Design review of a minibinder for a DUF5053 domain-containing protein

The target, a DUF5053 domain-containing protein from Bacteroidaceae, is modelled with this sequence: MKLEVKELIDLYVANIPNTKTEEGRKESDRLLAEAMALTITPEEKKEAGAYMREAMRNRNKKRTDVDTRTMLDEIKSAVSMAYIAENYFGKGRAWMNQRINNTVVNGKPTAFTNEELKILADSLGDIGNRLIALSRSIHRSL

The starting binder has 64 residues: VSESKIKQLRRVLEFFFGDDEELVEEIIDELKKGKKEGKEFIKENTEDPEFAEIVIEFIDEVLD

Co-folded model of the target and the binder:
């Protein structure tokens, strides 16, 4: 399978959350159309399909091996987990706490998926950038 | 279901099912009747239950 096709499928999977807008849907269509244009032989199509299926499986994989409770403990007094849940995930505090603590719900352990860990990491980066910008703004006001 | 979402689903289903264009069109036709109808059709007309669940999870993601 061509490296370009792998990259296009990876970009498609990364763009799935943006498909709630027309712009995001157009980008998804573009990525798939390019990947299809580069997959000509039946063997290439089968291989690309298998990669797409594995990429989706990995995206939804629950990461019980990642200790988010310990990682987030350093910042919980400074950054609201409820704020992150509401503003970046569209979820409530309970949903967030379950995944941070790997709470068992309906007999199954909860955890962030790979996609959700990416959102969590990006949210912390965004908040950090806002904090830096504010610090600089206050200094300029002195 | 919007035409933009149907177009996106069709392209991805073509990846999942390769050269079985008739199956893809049947899936799309059932999805136009309703999400439940489409999912049941996929379960009944794919041989691999694990693969069927992956396709169904994807459809849920796109339509929601």
């Amino acid at each position: 399978m061509k490296l370009e096709v792998k990259e296009l499928i990876d970009l498609y999977v990364a763009n799935i959350p943006n498909t709630k807008t027309e712009e995001g849907r157009k980008e998804s269509d573009r990525l798939l159309a390019e990947a299809m244009a580069l997959t000509i032989t039946p063997e290439e199509k089968k291989e690309a399909g298998a990669y797409m299926r594995e990429a989706m499986r990995n995206r939804n994989k629950k990461r019980t091996d990642v200790d988010t409770r310990t990682m987030l403990d350093e910042i919980k007094s400074a950054v609201s987990m409820a704020y992150i849940a509401e503003n970046y995930f569209g979820k409530g505090r309970a949903w967030m706490n379950q995944r941070i603590n790997n709470t068992v719900v309906n007999g199954k352990p909860t955890a962030f998926t790979n996609e959700e860990l990416k959102i969590l990491a990006d949210s912390l980066g965004d908040i950090g950038n806002r904090l830096i910008a504010l610090s600089r703004s206050i200094h300029r006001s002195l | 279901v919007s035409e933009s979402k149907i177009k996106q689903l069709r392209r991805v289903l073509e990846f999942f099912f390769g050269d079985d264009e008739e199956l893809v069109e049947e899936i799309i036709d059932e999805l136009k009747k309703g999400k439940k109808e489409g999912k049941e059709f996929i379960k009944e007309n794919t041989e691999d239950p694990e693969f069927a669940e992956i396709v169904i999870e994807f459809i849920d993601e796109v339509l929601d």

The site is a mostly helical surface formed by target residues between Tyr12 and Asn60, with both nonpolar and charged side chains. The starting binder has no reliable pose on it. Every structure and outcome here is an unverified prediction, computed rather than measured. Mutations always refer to the binder, and each mutant is made from and compared with the parent, the best design up to that point.

One change is made in the binder's first helix: p.Phe15Tyr. The predicted outcome for binding is essentially no change. Tyr15 does take up a defined position against the target's Met36, Ala48, Gly49 and Met52, hydrogen bonding to Thr39 and the backbone of Ala35 and Met36. These contacts bring no clear advantage, and Phe15 stays.

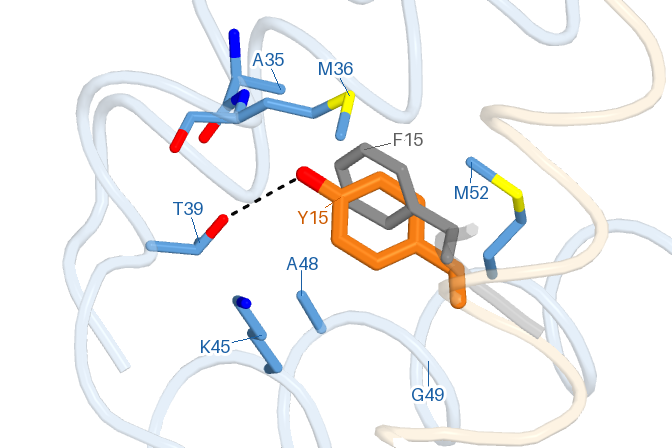
Close-up of p.Phe15Tyr with target Ala35, Met36, Thr39, Ala48, Gly49 and Met52, showing the old side chain in gray, the new in orange and the target's residues in blue. In every panel, a dashed line is a polar contact in that particular model; only those that persist from model to model count as bonds in the text.

In the computational screen, p.Phe15Glu with p.Glu57Gln is predicted to weaken binding. The pair swaps a ring for a charge in the first helix and removes a charge from the fourth. Neither mutant nor parent docks convincingly, so contacts cannot explain the decline. Both mutations are dropped.

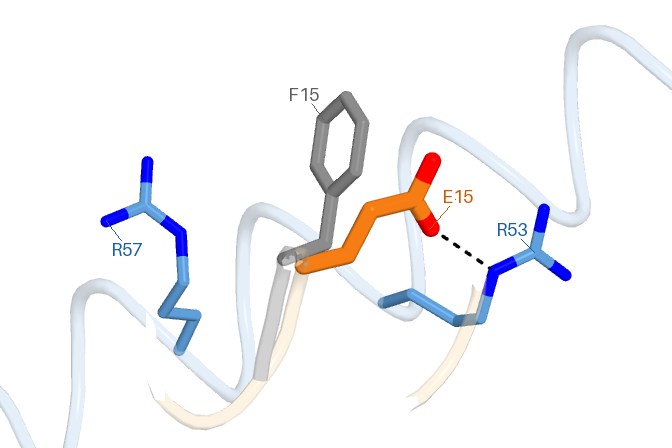
The p.Phe15Glu mutation with target Arg53 and Arg57, the old binder overlaid on the new pose.

Relative to the parent, p.Glu14Gly leaves the modelled association about the same. Glycine removes an acidic side chain and generally makes a helix less stable, but the pose is uncertain with either residue. The parent keeps Glu14.

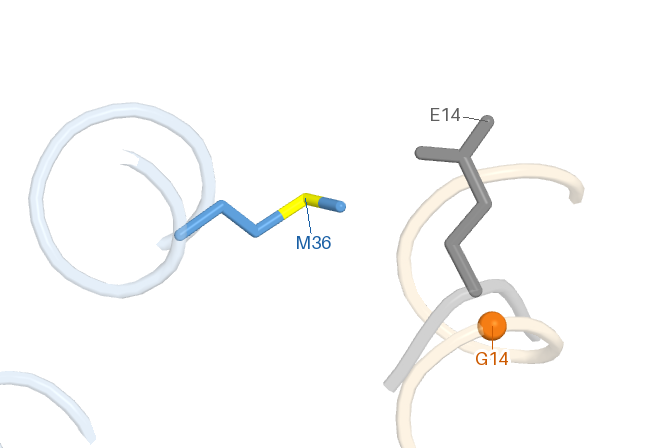
The p.Glu14Gly mutation with target Met36.

Two changes are made to the first helix: p.Arg11Glu and p.Phe15Leu. The expected outcome is little change in binding. One reverses a charge and the other shrinks a nonpolar side chain, and neither is kept. Since the binder still has no settled pose, this is weak evidence that either position is tolerant.

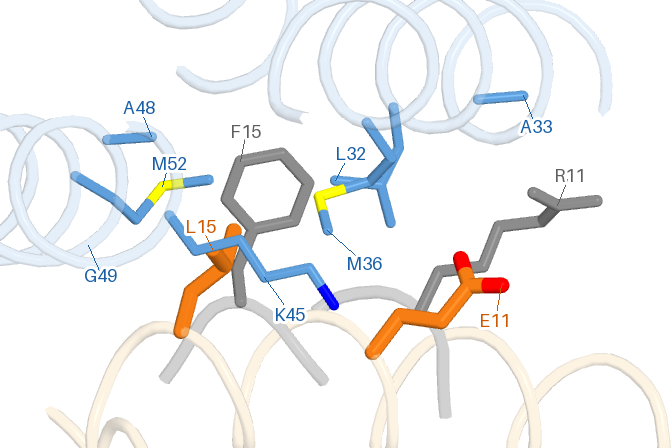
The p.Arg11Glu and p.Phe15Leu mutations with target Leu32, Ala33, Met36 and Met52.

The combination of p.Phe15Asp and p.Phe16Ile is predicted to weaken binding, and is discarded. It removes two neighbouring rings from the first helix, with no trustworthy contacts before or after. Both mutants with an acid at position 15 have declined, suggesting that charge is unwelcome there, although each carries a second mutation.

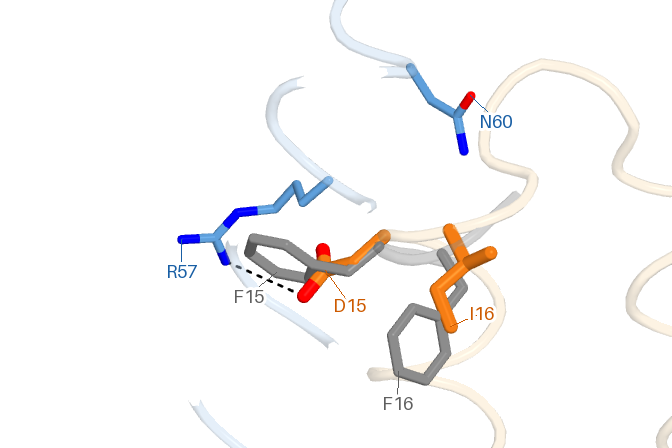
The p.Phe15Asp and p.Phe16Ile mutations with target Arg57 and Asn60, the old binder overlaid on the new pose.

Compared with the parent, p.Gln8Phe strengthens the predicted association. The binder now has a defined pose, with Phe8 of its first helix resting against the target's Tyr12, Thr19, Arg25 and Ser28. A tyrosine ring, a threonine methyl and the carbon stem of an arginine offer considerable nonpolar surface, which phenylalanine probably covers better than glutamine can. This single mutant becomes the parent.

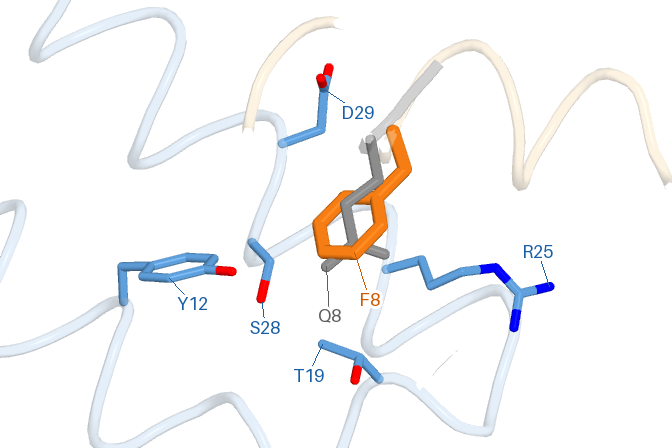
The p.Gln8Phe mutation with target Tyr12, Thr19, Arg25, Ser28 and Asp29.

The next mutant combines p.Phe8Met and p.Glu50Gln. The computed outcome is a decline in binding, and the pose becomes unreliable. Flexible methionine may fill the patch beside the target's Tyr12 less firmly than a ring, while glutamine cannot keep the salt bridge from Glu50, in the binder's fourth helix, to the target's Arg57. Either could be responsible, and the parent stands.

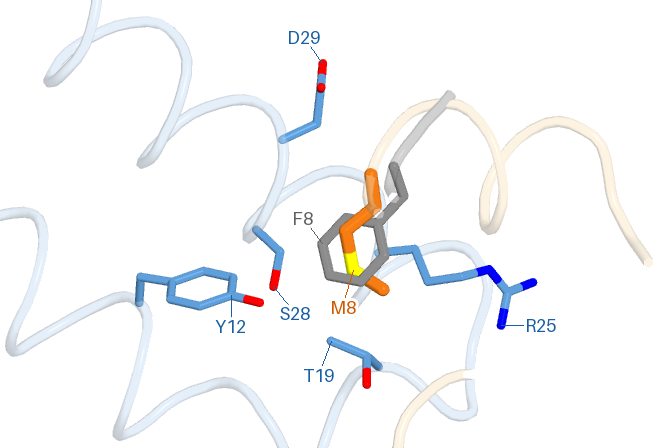
The p.Phe8Met mutation with target Tyr12, Thr19, Arg25, Ser28 and Asp29.

Together, p.Ser4His and p.Phe15Leu are predicted to weaken binding greatly. In the parent, Ser4 hydrogen bonds to the target's Glu22, and Phe15 lies among the target's Ile9, Leu32, Ala35, Met36, Ala48 and Met52. The mutant has no dependable pose and is set aside. Histidine may be too bulky, or leucine too small for that broad nonpolar surface. Leu15 appeared earlier in a neutral pair, but that parent had no defined pose to lose.

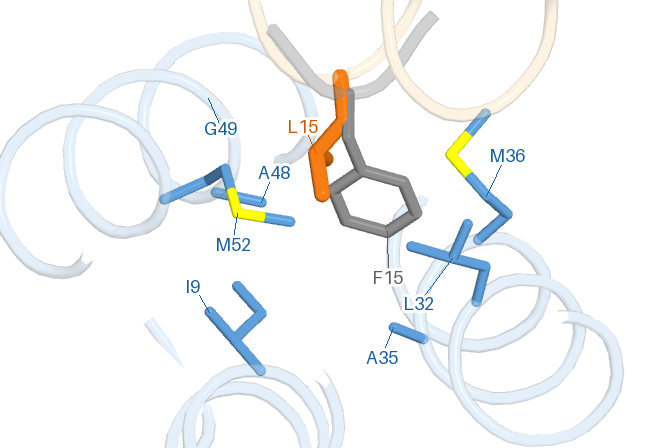
The p.Phe15Leu mutation with target Ile9, Leu32, Ala35, Met36, Ala48 and Met52.

Relative to the parent, p.Phe58Leu barely alters the expected association. In the binder's fourth helix, Phe58 touches the target's Tyr12, Ile16 and Met56, and leucine keeps the latter two. The hydrogen bond from binder Ser4 to target Glu22 also disappears. Neither that bond nor a ring at position 58 seems essential, but with nothing gained the parent is retained.

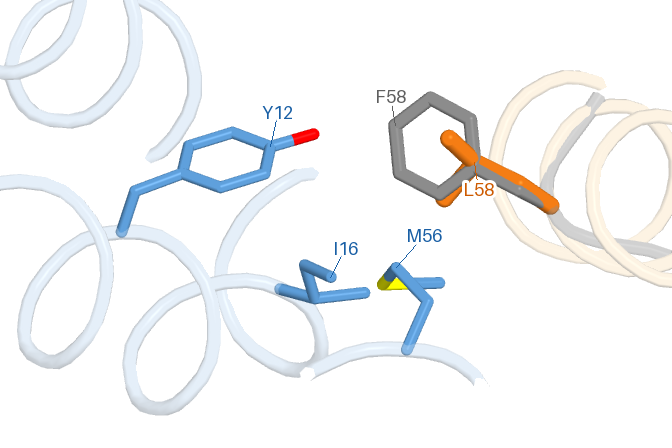
The p.Phe58Leu mutation with target Tyr12, Ile16 and Met56.

Two changes are made to the binder: p.Asp19Phe and p.Ile54Trp. The predicted outcome is weaker binding, with no clear pose. The binder's loop residue Asp19 only grazes the target's Pro42 and Lys45, whereas Ile54, in the fourth helix, sits against the target's Met56 and Arg57. Tryptophan may crowd that contact, though losing an acid near a lysine could also matter. Neither mutation is kept.

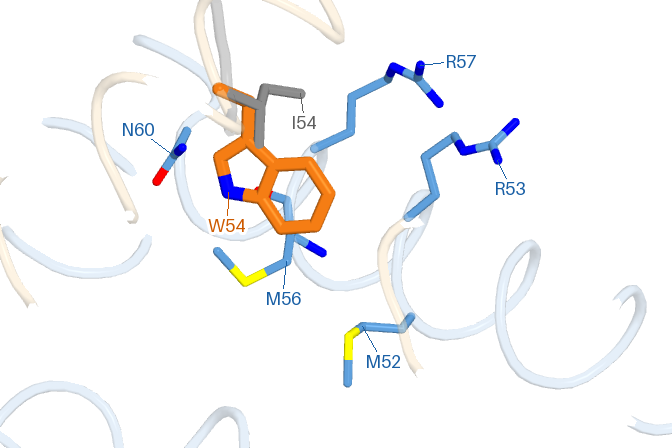
The p.Ile54Trp mutation with target Met52, Arg53, Met56 and Arg57, the mutant overlaid on the parent's pose.

In the screen, p.Lys5Gln with p.Phe58Ile is predicted to strengthen binding. Lys5, in the first helix, holds a positive charge close to the target's Arg25, and glutamine keeps the contact without the repulsion. Ile58 touches only the target's Met56. Elsewhere, binder Glu57 gains a salt bridge to target Arg59, while Ser4 loses its hydrogen bond. Charge relief is a plausible explanation, but neither mutation is tested alone. Both pass into the new parent.

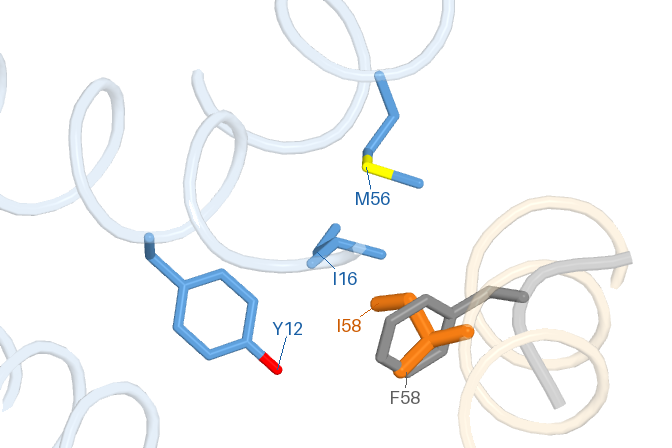
The p.Phe58Ile mutation with target Tyr12, Ile16 and Met56.

Against this parent, p.Phe8Gln with p.Ile54Glu sharply weakens the modelled association. Phe8 had covered the patch around the target's Tyr12 and Arg25, and Ile54 had leaned on the target's Arg53 and Met56. With both made polar, the pose is no longer defined, probably because each helix gives up nonpolar packing. The mutant is discarded.

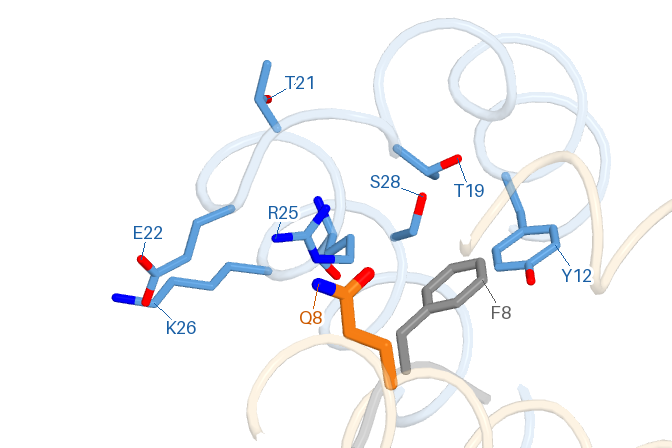
The p.Phe8Gln mutation with target Tyr12, Thr19, Arg25 and Ser28, the mutant overlaid on the parent's pose.

The binder next receives p.Phe15Met and p.Phe51Asp. The predicted outcome is a steep decline, although a pose survives. Met15 keeps the target's Ala48 and Met52 and reaches Ile9, but loses Leu32, Met36 and Gly49. In the binder's fourth helix, position 51 trades packing against the target's Arg53 for a salt bridge to its Arg57, which binder Asp48 also engages. The new charge pairs seem not to repay the loss of two rings, and both phenylalanines stay.

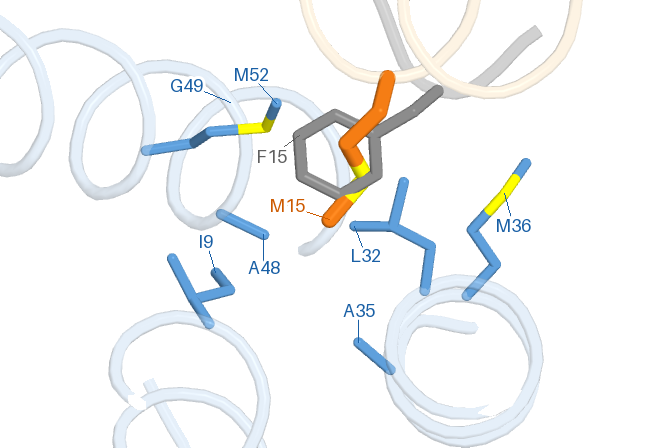
The p.Phe15Met mutation with target Ile9, Leu32, Met36, Ala48, Gly49 and Met52.

The pair p.Phe8Ile and p.Ile58His is predicted to strengthen binding. Ile8 keeps the target's Thr19, Arg25 and Ser28 but leaves Tyr12. His58 hydrogen bonds to that tyrosine and lies against it and the target's Ile16 and Met56, where isoleucine reached only the methionine. Binder Ser4 regains its bond to target Glu22, while binder Glu57 loses its salt bridge. A polar ring seems well suited to the tyrosine, though the credit cannot be divided. This mutant becomes the parent.

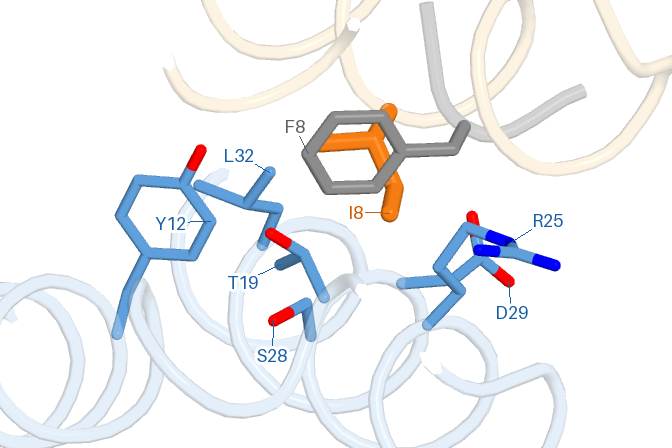
The p.Phe8Ile mutation with target Tyr12, Thr19, Arg25, Ser28 and Leu32.

Relative to the parent, p.Lys7Pro with p.Asp48Tyr greatly weakens the predicted association and leaves no credible pose. Proline removes the salt bridge from Lys7 to the target's Asp29 and is likely to distort the first helix. The binder's loop residue Asp48 only brushes the target's Arg53, so proline is the likelier cause, though it is not isolated. Both mutations are dropped.

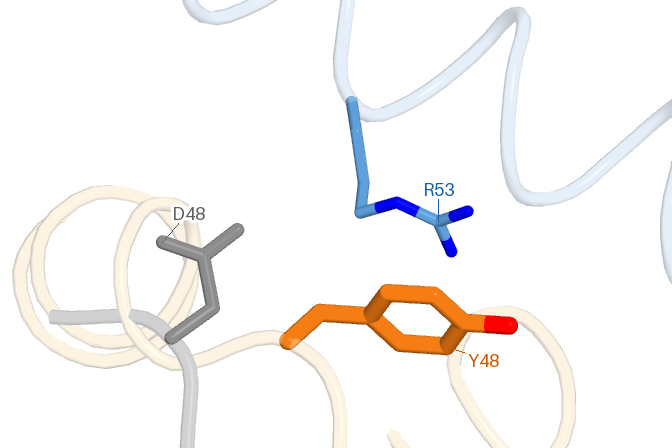
The p.Asp48Tyr mutation with target Arg53.

Two changes are made to the first helix: p.Lys7Arg and p.Arg11Tyr. The expected outcome is about the same binding. Arg7 preserves the salt bridge to the target's Asp29. Tyr11 gives up its own bridge to that aspartate but still covers the target's Leu32, Ala33 and Met36. Small contacts shift elsewhere, and binder Asp19 loses a salt bridge to target Lys45. One positive partner for the aspartate may be enough, but the parent is unchanged.

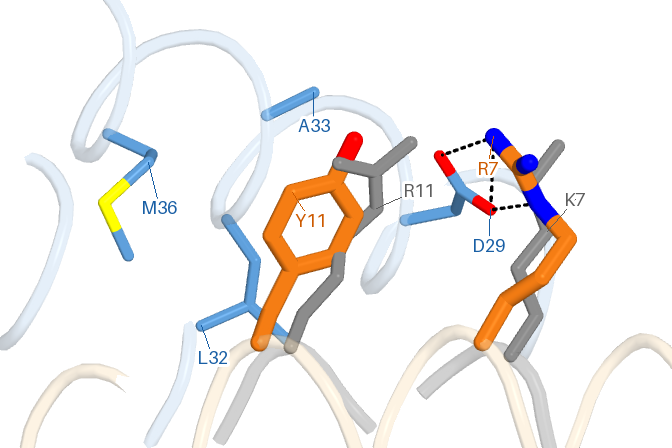
The p.Lys7Arg and p.Arg11Tyr mutations with target Asp29, Leu32, Ala33 and Met36.

In the screen, p.Arg11Lys with p.Glu57Leu is predicted to strengthen binding. Like arginine, Lys11 pairs with the target's Asp29 and lies along Leu32, Ala33 and Met36. Binder Glu57 had hydrogen bonded to target Asn60, which leucine hardly reaches, and binder Val12 gains contact with target Tyr12. These small differences do not clearly explain the gain. Both mutations are carried forward.

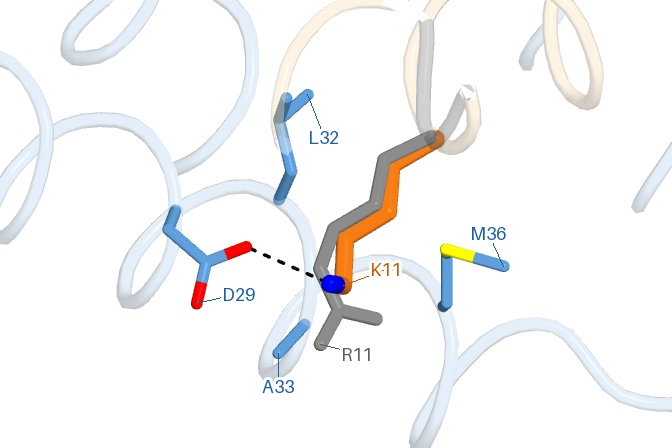
The p.Arg11Lys mutation with target Asp29, Leu32, Ala33 and Met36.

Compared with the parent, p.Val12Ile with p.Glu14Pro severely weakens the computed association. Binder Val12 had fitted against the target's Tyr12 and Met52, and binder Glu14 against the target's Met36. The mutant cannot be placed reliably and is not kept. Proline probably disrupts the helix just before binder Phe15, although isoleucine's extra carbon could also crowd the interface.

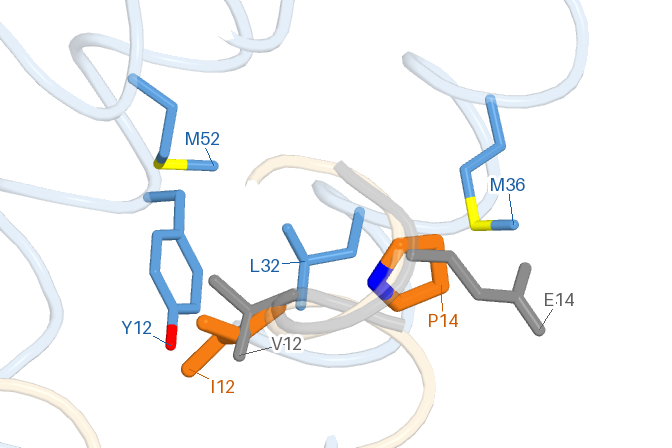
The p.Val12Ile and p.Glu14Pro mutations with target Tyr12, Leu32, Met36 and Met52, the mutant overlaid on the parent's pose.

Another mutant carries p.Ile8Gln and p.Glu14Asp. The predicted outcome is a large decline, with no secure pose. In this parent, Ile8 nestles against the target's Tyr12, Arg25, Ser28 and Asp29, and glutamine again accompanies a poorly defined complex. Aspartate may contribute, being less favorable in helices than glutamate and shorter in its reach toward the target's Met36. The parent is retained.

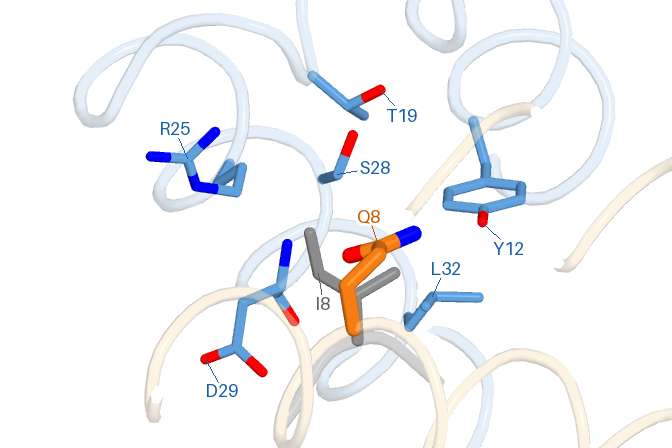
The p.Ile8Gln mutation with target Tyr12, Thr19, Arg25, Ser28 and Asp29, the mutant overlaid on the parent's pose.

The best design overall differs from the start by p.Lys5Gln, p.Gln8Ile, p.Arg11Lys, p.Glu57Leu and p.Phe58His. It has a confidently modelled interface and is predicted to bind far better than the start.

Its sequence is: VSESQIKILRKVLEFFFGDDEELVEEIIDELKKGKKEGKEFIKENTEDPEFAEIVILHIDEVLD

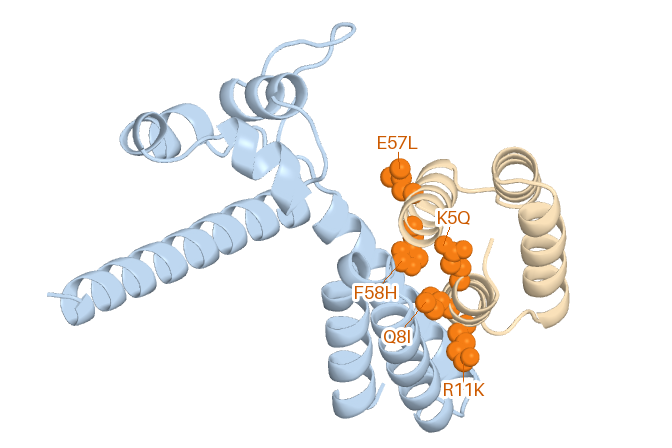
The final complex, with the target in pale blue, the binder in pale orange and side chains that differ from the start as orange spheres.

The predictions favor a nonpolar core supplied by the binder's first and fourth helices. The clearest preference is at position 8, where phenylalanine or isoleucine suits the patch around the target's Tyr12, Arg25 and Ser28. Position 15 favors an aromatic ring against the target's Leu32, Met36 and Met52. Binder Val12, Phe16, Phe51 and Ile54 extend the packing across the target's Met52, Arg53 and Met56. Position 58 accepts several side chains, with histidine adding a hydrogen bond to the target's Tyr12.

Around that core, the favored design complements the target's charges. It has a small polar residue at position 4 by the target's Glu22, a neutral one at 5 by Arg25, and lysines at 7 and 11 by Asp29. Acids at binder positions 19, 48, 50 and 61 pair with the target's Lys45, Arg53, Arg57 and Arg59, respectively.

The predictions argue against proline in the first helix, glutamine at position 8, acids at 15, 51 or 54, tryptophan at 54, and smaller nonpolar replacements for Phe15. Most of these warnings come from double mutants, so they are less certain than the predicted benefit of replacing Gln8 with phenylalanine.